# Side-chain replacements in a nanobody against eIF-4F

The target was the 25 kDa subunit of eIF-4F from Steinernema, the mRNA cap-binding component of that translation initiation complex.

Target sequence: MDMPPAFSPIEKRALAEDSFKPEDGEKLNMLGNTFVLWYLENERNREWKDCVKEIGAFESVQGCLAVYLAVKPPSNLAFGYDYMLFKEGVKPMWEDENNRNGGRWRVSIESRKNHSYIRTDSYWHDLMEAFVEGHFADSEDILGIVVNRRSKGDKISVWTRDASNEEATERVGKELKKLLGMPKSDKMAYFAHKMEAGQAEM

Starting nanobody (VHH): EVQLVESGGGLVQPGGSLRLSCTASGMSFPFPIMGWYRQAPGNQRELAATILTRLMINYADSVKGRFTISRDKNTVYLQMNSLKPEDTAVYYCHLELYLHRSPPTEYWGQGTQVTVSS

In silico complex, binder last:
């Protein structure tokens, strides 16, 4: 299928390919980091780590656009499924050495209001832009972002390196709240991975 | 329905400044490409500036260093400094949307007049 005519040749190729790679001499707008998009499949009787699949990686604005447009928006995921976007070298798991002492700001989207799925998609793309371009003051310590598609209300999270760094954690939370423009019905809280992992061991 | 609401035009002396703004009303959009085109009397419409992200901005050579484009979600701004008479034109807000598995869609504002005259 031909790409829409408004895309440049580089963007047309990125949208058409499962794994975008620039040709020699093509100039890209570099992000400064490589990011990997992962997908969580909600499959019974499999270990959680076996349900996590890599979708694609990118290190440029063009690559990011290609990956973003190649997949359906979070609101079209089946319940129980996730997208997880992490810096290269960081697995989207609490057990990864980069995440072990970290935590996450979690935004809970109220599910009982009409059009809550609009906020899920809007929050995800605004957060993705801010994350990949390093808009947060503590960008080096933000390791990934996650969207959880859930029947009781979607979740969007920012994963940070060090849960004990109270000053940085508070700064990230303030910037996140400002970024998303959350209504009062949406909630935000921080969780250290170690404490949540202990609760999830059943 | 998407509508582009522009503001900020007017009359200014050479060397002065103006700030244009444009909001795309409607539902939230992934990756809006927003920008400003301008058309002086007797001329073709030409690009002034476009933005997708802070890292993907394009300026016409005639405005580089004097104009600054920025975007906050669905609102785009054009800060125009050191204005010259040749900047006199109607400035049009432009939006181009890229959606999953759809052709891109574009929208134009109605235009706002900028006049640089002593």
């Amino acid at each position: 299928m031909d790409m829409p005519p408004a895309f440049s040749p580089i963007e047309k190729r990125a949208l058409a390919e499962d794994s975008f790679k620039p040709e020699d001499g093509e100039k890209l707008n570099m992000l400064g980091n490589t990011f990997v998009l992962w997908y969580l499949e909600n499959e019974r009787n499999r270990e959680w780590k076996d349900c996590v699949k890599e979708i694609g990686a990118f290190e440029s604005v063009q690559g990011c656009l290609a990956v973003y447009l190649a997949v359906k928006p979070p609101s079209n995921l089946a319940f129980g499924y996730d997208y997880m976007l992490f810096k290269e070298g960081v697995k989207p798991m609490w057990e990864d050495e980069n995440n072990r002492n970290g935590g996450r700001w979690r935004v809970s989207i109220e599910s009982r209001k009409n059009h809550s799925y609009i906020r899920t998609d809007s929050y995800w793309h605004d957060l993705m832009e801010a994350f990949v371009e390093g808009h947060f003051a503590d960008s080096e310590d933000i390791l990934g972002i996650v969207v959880n598609r859930r029947s009781k209300g979607d979740k969007i999270s920012v994963w940070t390196r060090d849960a004990s760094n109270e000053e940085a954690t508070e700064r990230v939370g303030k910037e996140l709240k400002k970024l998303l423009g959350m209504p009062k019905s949406d909630k935000m809280a921080y969780f250290a991975h170690k404490m949540e992992a202990g609760q999830a061991e059943m | 329905e998407v509508q582009l609401v522009e503001s900020g035009g007017g009359l200014v002396q050479p060397g002065g400044s103006l700030r244009l703004s444009c909001t795309a009303s409607g539902m939230s959009f992934p990756f809006p490409i927003m920008g400003w085109y301008r058309q002086a009397p007797g001329n073709q419409r030409e690009l002034a500036a476009t933005i997708l992200t802070r890292l993907m901005i394009n300026y016409a050579d005639s405005v580089k260093g004097r104009f600054t484009i920025s975007r906050d979600k669905n609102t785009v701004y054009l800060q125009m400094n050191s204005l010259k008479p040749e900047d006199t034109a109607v400035y049009y807000c432009h939006l181009e949307l890229y959606l999953h598995r759809s052709p891109p869609t574009e929208y134009w504002g109605q235009g706002t007049q900028v006049t640089v005259s002593s």

The site was largely helical. Target V61, L65, Y68 and L69 formed a mostly nonpolar patch, accompanied by the more polar H125, E129 and E133 and by loop residues N29, L31 and H135. Numbering ran sequentially along each chain and followed no antibody scheme.

All structures were predicted, and effects on binding were inferred from those models rather than measured.

## Step 1: R101→G

Binder R101, in CDR3, had no steady contact with the target. Glycine here was predicted to improve binding and was carried forward. It made no steady contact either, but binder P30 now packed against target H125. Removing a long, charged side chain may have let the loops settle differently.

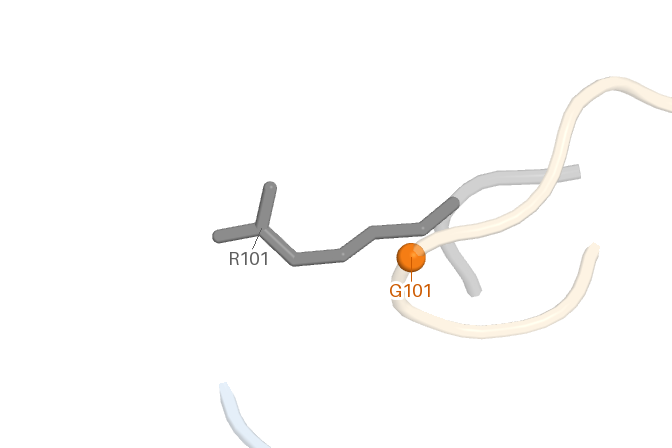
R101→G, with no target residue close enough to draw; close-ups show old side chains in gray, new ones in orange and target residues in blue. Here and below, any dashes link polar atoms that lie close in one sampled model; the discussion ignores those that don't recur across predictions.

## Step 2: Y98→R

Binder Y98, in CDR3, lay against target F7, L15 and L69. Arginine was predicted to impair binding and was dropped. The nanobody shifted, R98 reached target F20 instead, and binder I33, L52 and M56 lost packing contacts. A flexible, charged chain probably suited these nonpolar neighbors less well than a ring.

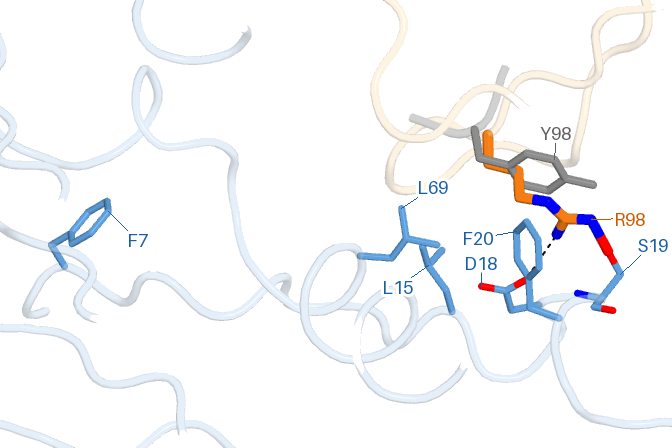
Y98→R with target F7, L15, F20 and L69.

## Step 3: Y98→F

The next replacement removed only the hydroxyl from the same tyrosine beside target F7, L15 and L69. Predicted binding was again impaired, so tyrosine stayed. F98 kept L15 and L69 but lost F7, while binder L52 lost target L65. The shorter side chain may have filled this pose less completely.

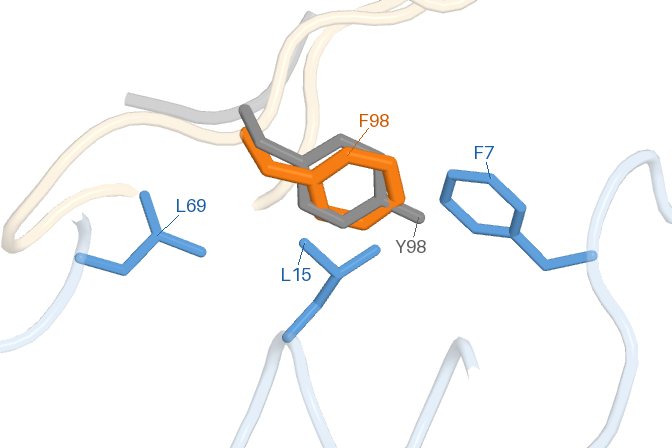
Y98→F with target F7, L15 and L69.

## Step 4: L52→Y

Binder L52, in CDR2, packed against target F7 and L65. Tyrosine was predicted to impair binding greatly and was rejected. The complex could no longer be modelled reliably, leaving no new contacts to interpret. The ring may have been too bulky for the space.

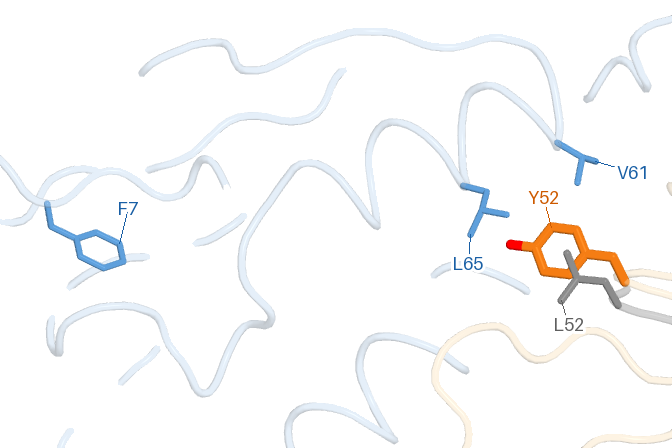
L52→Y with target F7, V61 and L65.

## Step 5: P30→V + T50→M + L55→W

Binder P30, in CDR1, rested on target Y68 and H125. In CDR2, T50 grazed target A6, while L55 packed against L31, V61 and E133 and hydrogen-bonded through its backbone to N29. The combination was predicted to impair binding severely and was discarded. No dependable arrangement emerged. Crowding by tryptophan was plausible, but no single replacement could be blamed.

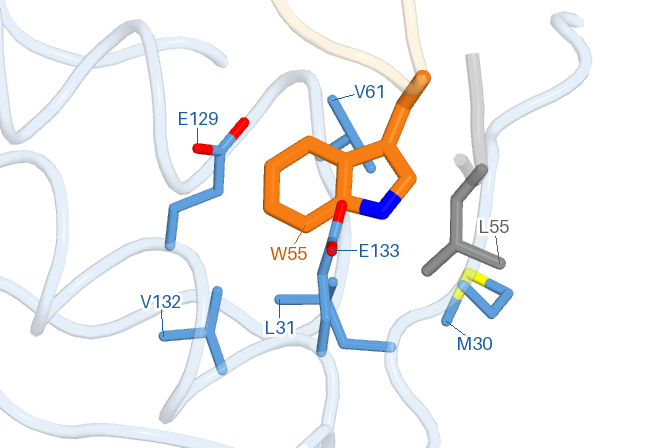
L55→W with target L31, V61, E129 and E133.

## Step 6: P30→G + I33→R + Y98→F

In CDR1, binder P30 touched target Y68 and H125, and I33 touched F7; in CDR3, Y98 contacted F7, L15 and L69. Together, the replacements were predicted to improve binding greatly, giving the best design so far.

The nanobody shifted. G30 only brushed target H125 and R33 only brushed F20, while F98 packed against F20 and L69. Binder F29 gained target D121 and H125, and binder M56 exchanged F7 and E11 for Q62. Glycine may have freed CDR1 to reposition, but the credit belonged to the combination. Y98→F alone had been unfavorable, so its value seemingly depended on context.

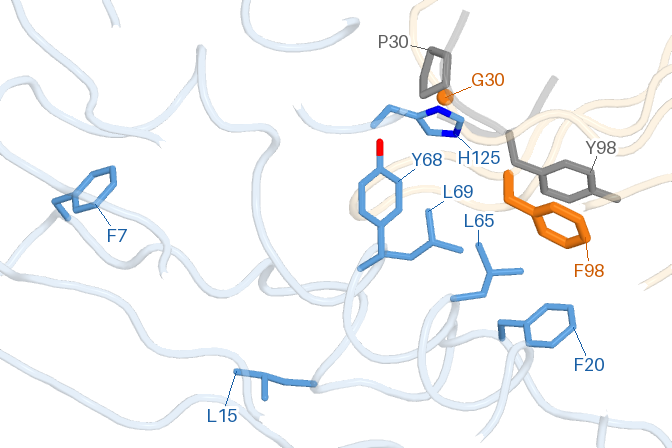
Y98→F and P30→G with target F20, L65, Y68, L69 and H125.

## Step 7: M56→A

Binder M56, in CDR2, contacted target N29, V61 and Q62. Alanine was predicted to improve binding and was kept. It retained N29 and V61 and gave up Q62, while binder T53 gained V61. The smaller side chain perhaps let CDR2 sit closer to the helix.

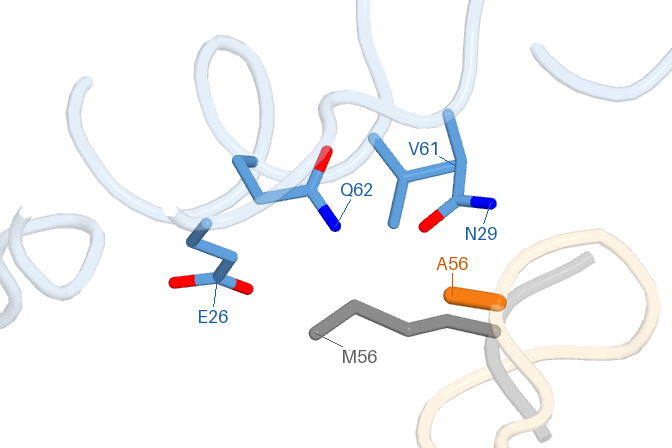
M56→A with target N29, V61 and Q62.

## Step 8: L99→I

Binder L99, in CDR3, made only glancing contact with target L69. Isoleucine left predicted binding about the same and was not adopted. It too just skimmed L69. Elsewhere, gains that included a salt bridge from binder R71 to target E129 came with the loss of binder H100's contacts with Y68, and these may have offset each other.

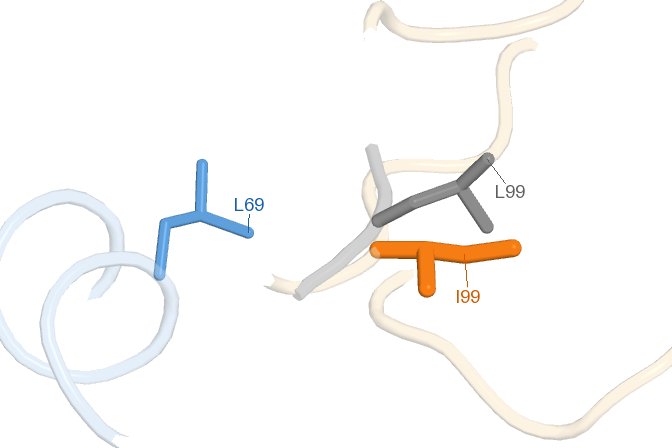
L99→I with target L69.

## Step 9: F98→T

Binder F98 now packed against target F20, L65 and L69. A large impairment of binding was predicted for threonine, so phenylalanine remained. T98 reached only L69, and new contacts from binder L52 and H100 did not compensate. As with arginine earlier, the result suggested that this nonpolar patch favored an aromatic ring.

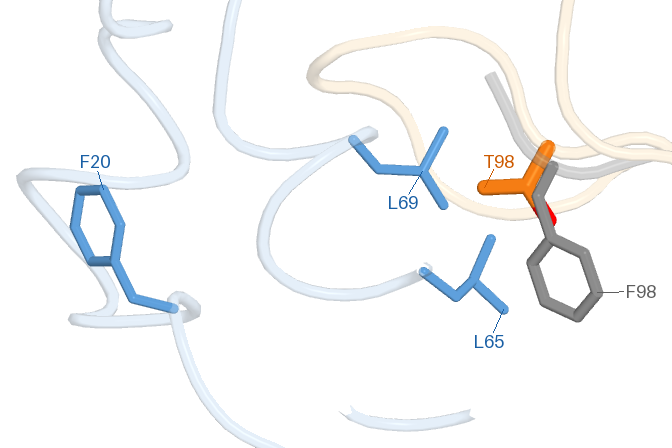
F98→T with target F20, L65 and L69.

## Step 10: L55→G

Binder L55 lay against target E133, and its backbone hydrogen-bonded to N29. Glycine was predicted to impair binding sharply and was rejected. The model gave no trustworthy placement. Although glycine could in principle form the same backbone bond, leucine's side chain may have been needed to hold the loop in position.

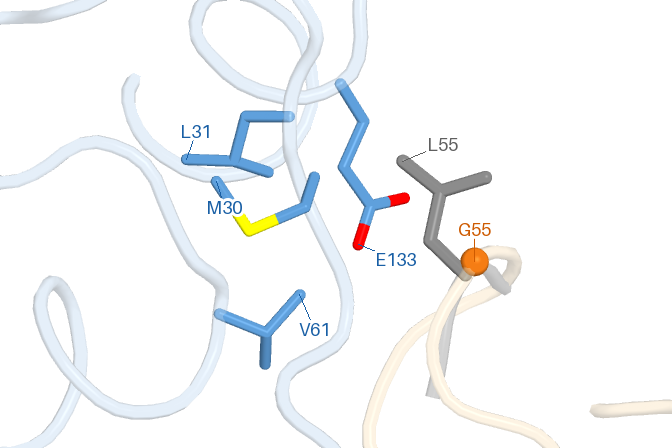
L55→G with target M30, L31, V61 and E133.

## Step 11: F29→Y

Binder F29, in CDR1, contacted target D121, S122 and H125. With tyrosine, predicted binding was essentially unchanged, and phenylalanine stayed. Y29 hydrogen-bonded to target Y68 and packed against Y68, P73, P74 and D121. The ring seemed to have traded one resting place for a comparable one.

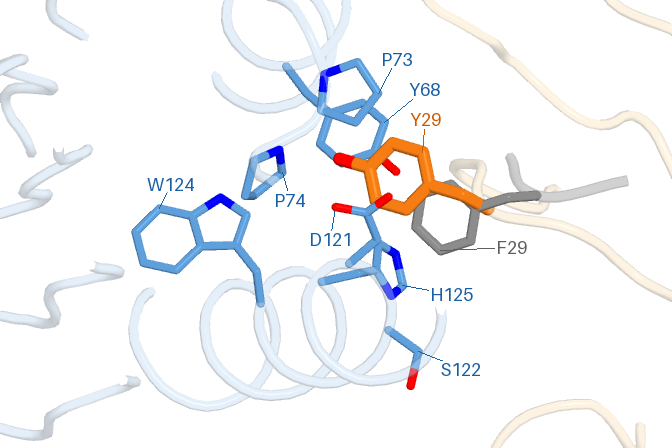
F29→Y with target Y68, P73, P74, D121, S122 and H125.

## Step 12: F31→T

Binder F31, in CDR1, packed against target L65, Y68 and H125. Threonine made little difference to predicted binding and was not carried forward. It kept L65 and hydrogen-bonded to H125, while binder H100 gained a hydrogen bond to Y68 and binder P103 reached target R13. These gains may have made up for the missing ring.

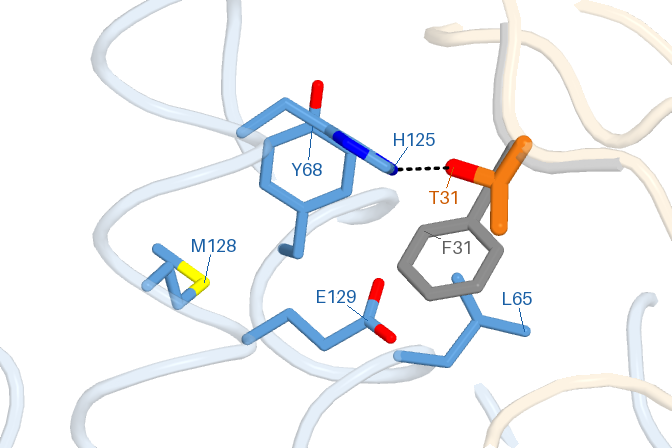
F31→T with target L65, Y68 and H125.

## Step 13: R54→T

Binder R54, in CDR2, rested against target H135. Threonine was predicted to impair binding, so arginine was retained. Yet T54 hydrogen-bonded to E133 and H135, and the backbone of binder G101 bonded to target R13. The contacts did not explain the outcome, although losing a positive charge near acidic E133 may have mattered.

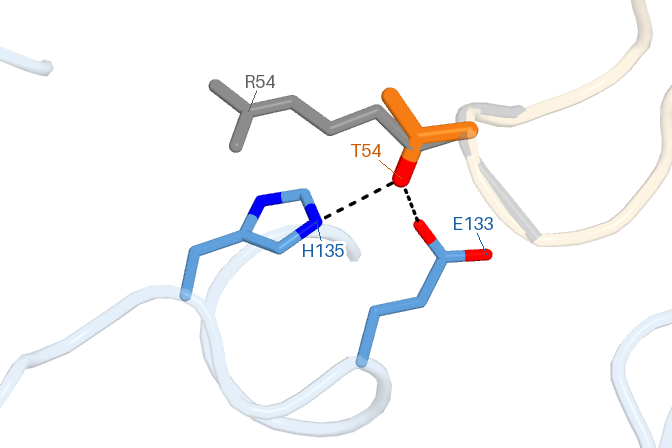
R54→T with target E133 and H135.

## Step 14: L52→G

At this stage binder L52 packed against target L65. Removing its side chain was predicted to impair binding greatly, and leucine stayed. No credible complex was obtained. Glycine may have left a gap against the helix or made CDR2 too flexible.

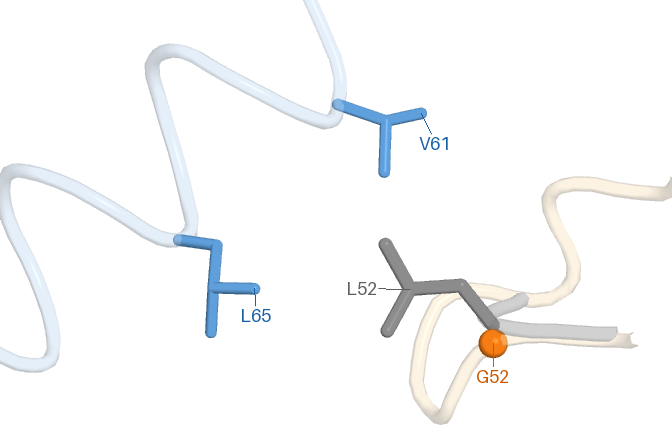
L52→G laid onto the earlier design's pose, with target V61 and L65.

## Step 15: P32→N

Binder P32, in CDR1, had no consistent target contact. Asparagine was predicted to improve binding, and this became the best design so far. N32 also lacked steady contacts, but binder R54 gained a backbone hydrogen bond to target E133, and H100 a hydrogen bond to Y68. Binder L52 moved from target L65 to V61, and F29 lost H125. Releasing proline's backbone constraint probably acted indirectly.

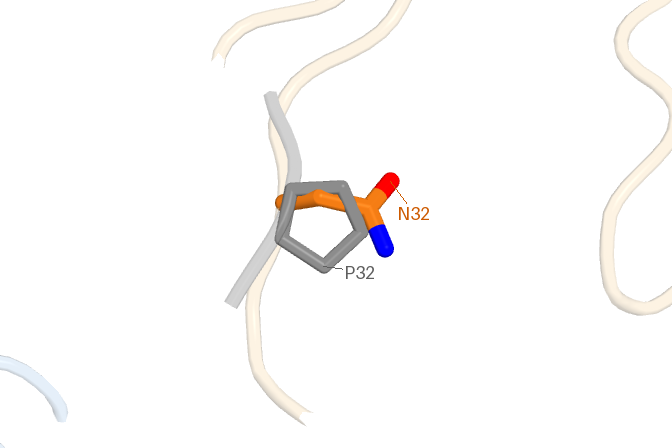
P32→N, with no target residue close enough to draw.

## Step 16: F29→Y

Binder F29, now touching target D121 and S122, was again replaced by tyrosine. Predicted binding held about level, and the replacement was set aside. This time Y29 packed against I118 and S122. Its different placements in the two backgrounds suggested a loosely confined position with no particular need for a hydroxyl.

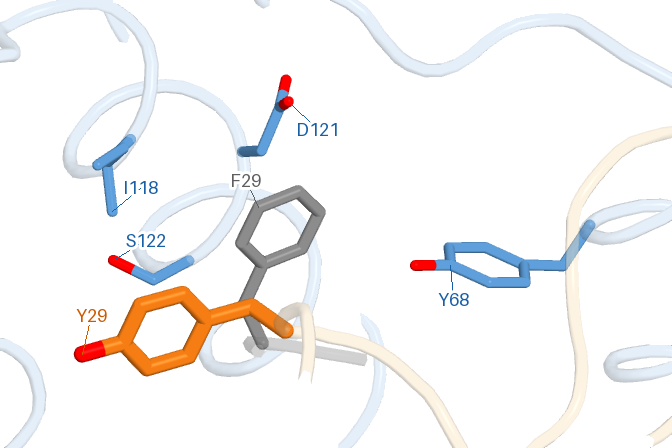
F29→Y with target Y68, I118, D121 and S122.

## Step 17: L52→A

Binder L52 now sat against target V61. Alanine was predicted to impair binding heavily and was rejected. A52 barely reached target E129, while binder T53 lost V61 and A56 lost N29. Taken with tyrosine and glycine, this suggested that CDR2 depended on a nonpolar side chain of about leucine's size.

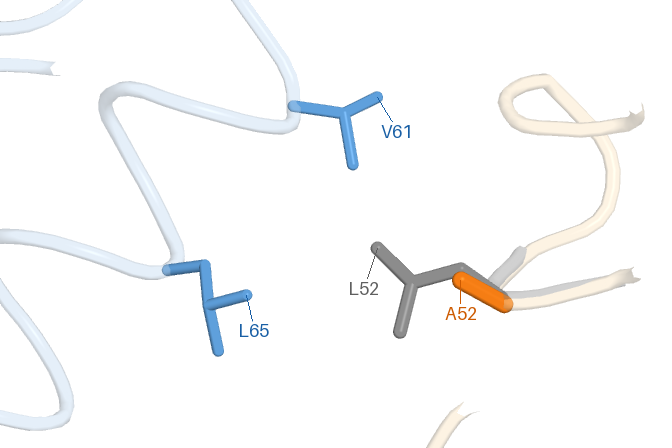
L52→A with target V61 and L65.

## Step 18: G101→S

The backbone of binder G101 hydrogen-bonded to target R13. Serine was predicted to leave binding much as it was, so glycine remained. S101 preserved that bond and added contact with target E11, while binder H100 lost its hydrogen bond to Y68. The exchange appeared roughly even.

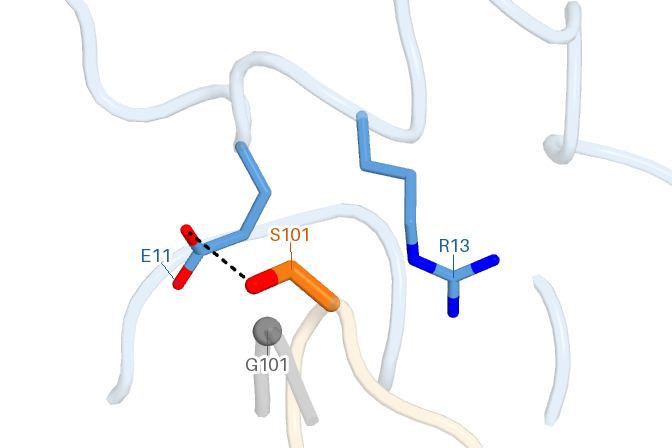
G101→S with target E11 and R13.

## The resulting design

The best design overall came from step 15 and carried P30→G + P32→N + I33→R + M56→A + Y98→F + R101→G. It was predicted to bind far better than the start, with a confidently modelled interface.

Final sequence: EVQLVESGGGLVQPGGSLRLSCTASGMSFGFNRMGWYRQAPGNQRELAATILTRLAINYADSVKGRFTISRDKNTVYLQMNSLKPEDTAVYYCHLELFLHGSPPTEYWGQGTQVTVSS

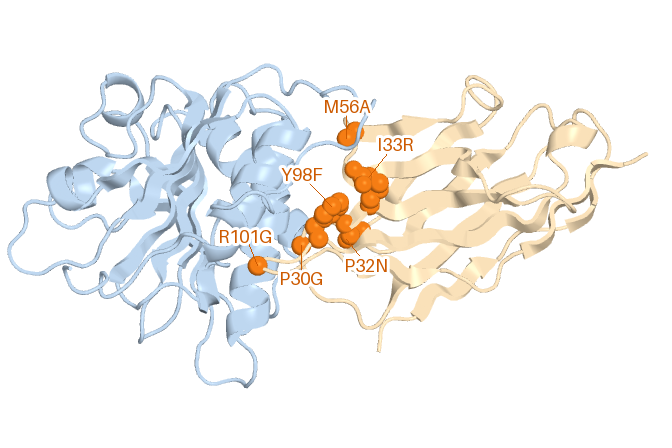
The whole final complex, with the target pale blue, the binder pale orange and side chains that differ from the start as orange spheres.

## What this target wanted from a binder

The predictions favored nonpolar cover for target V61, L65 and L69, supplied by leucine at binder 52 and an aromatic ring at 98. Leucine at 55, against target L31 and E133, also appeared important. Arginine was preferred to threonine at binder 54, and alanine to methionine at 56. Binder T53 and H100 hydrogen-bonded to target E133 and Y68 respectively, but neither was varied.

Binder F29 and F31 covered the helices around target D121 and Y68, yet tolerated tyrosine and threonine respectively, as 99 tolerated isoleucine. The models favored a small residue at 101, whose backbone met target R13, and asparagine over proline at 32. Glycine at 30 and arginine at 33 were supported only in combination with F98.

The predictions argued against shrinking binder 52, 55 or 98, putting tyrosine at 52, or placing arginine at 98. Extra hydrogen bonds alone were no assurance of better predicted binding.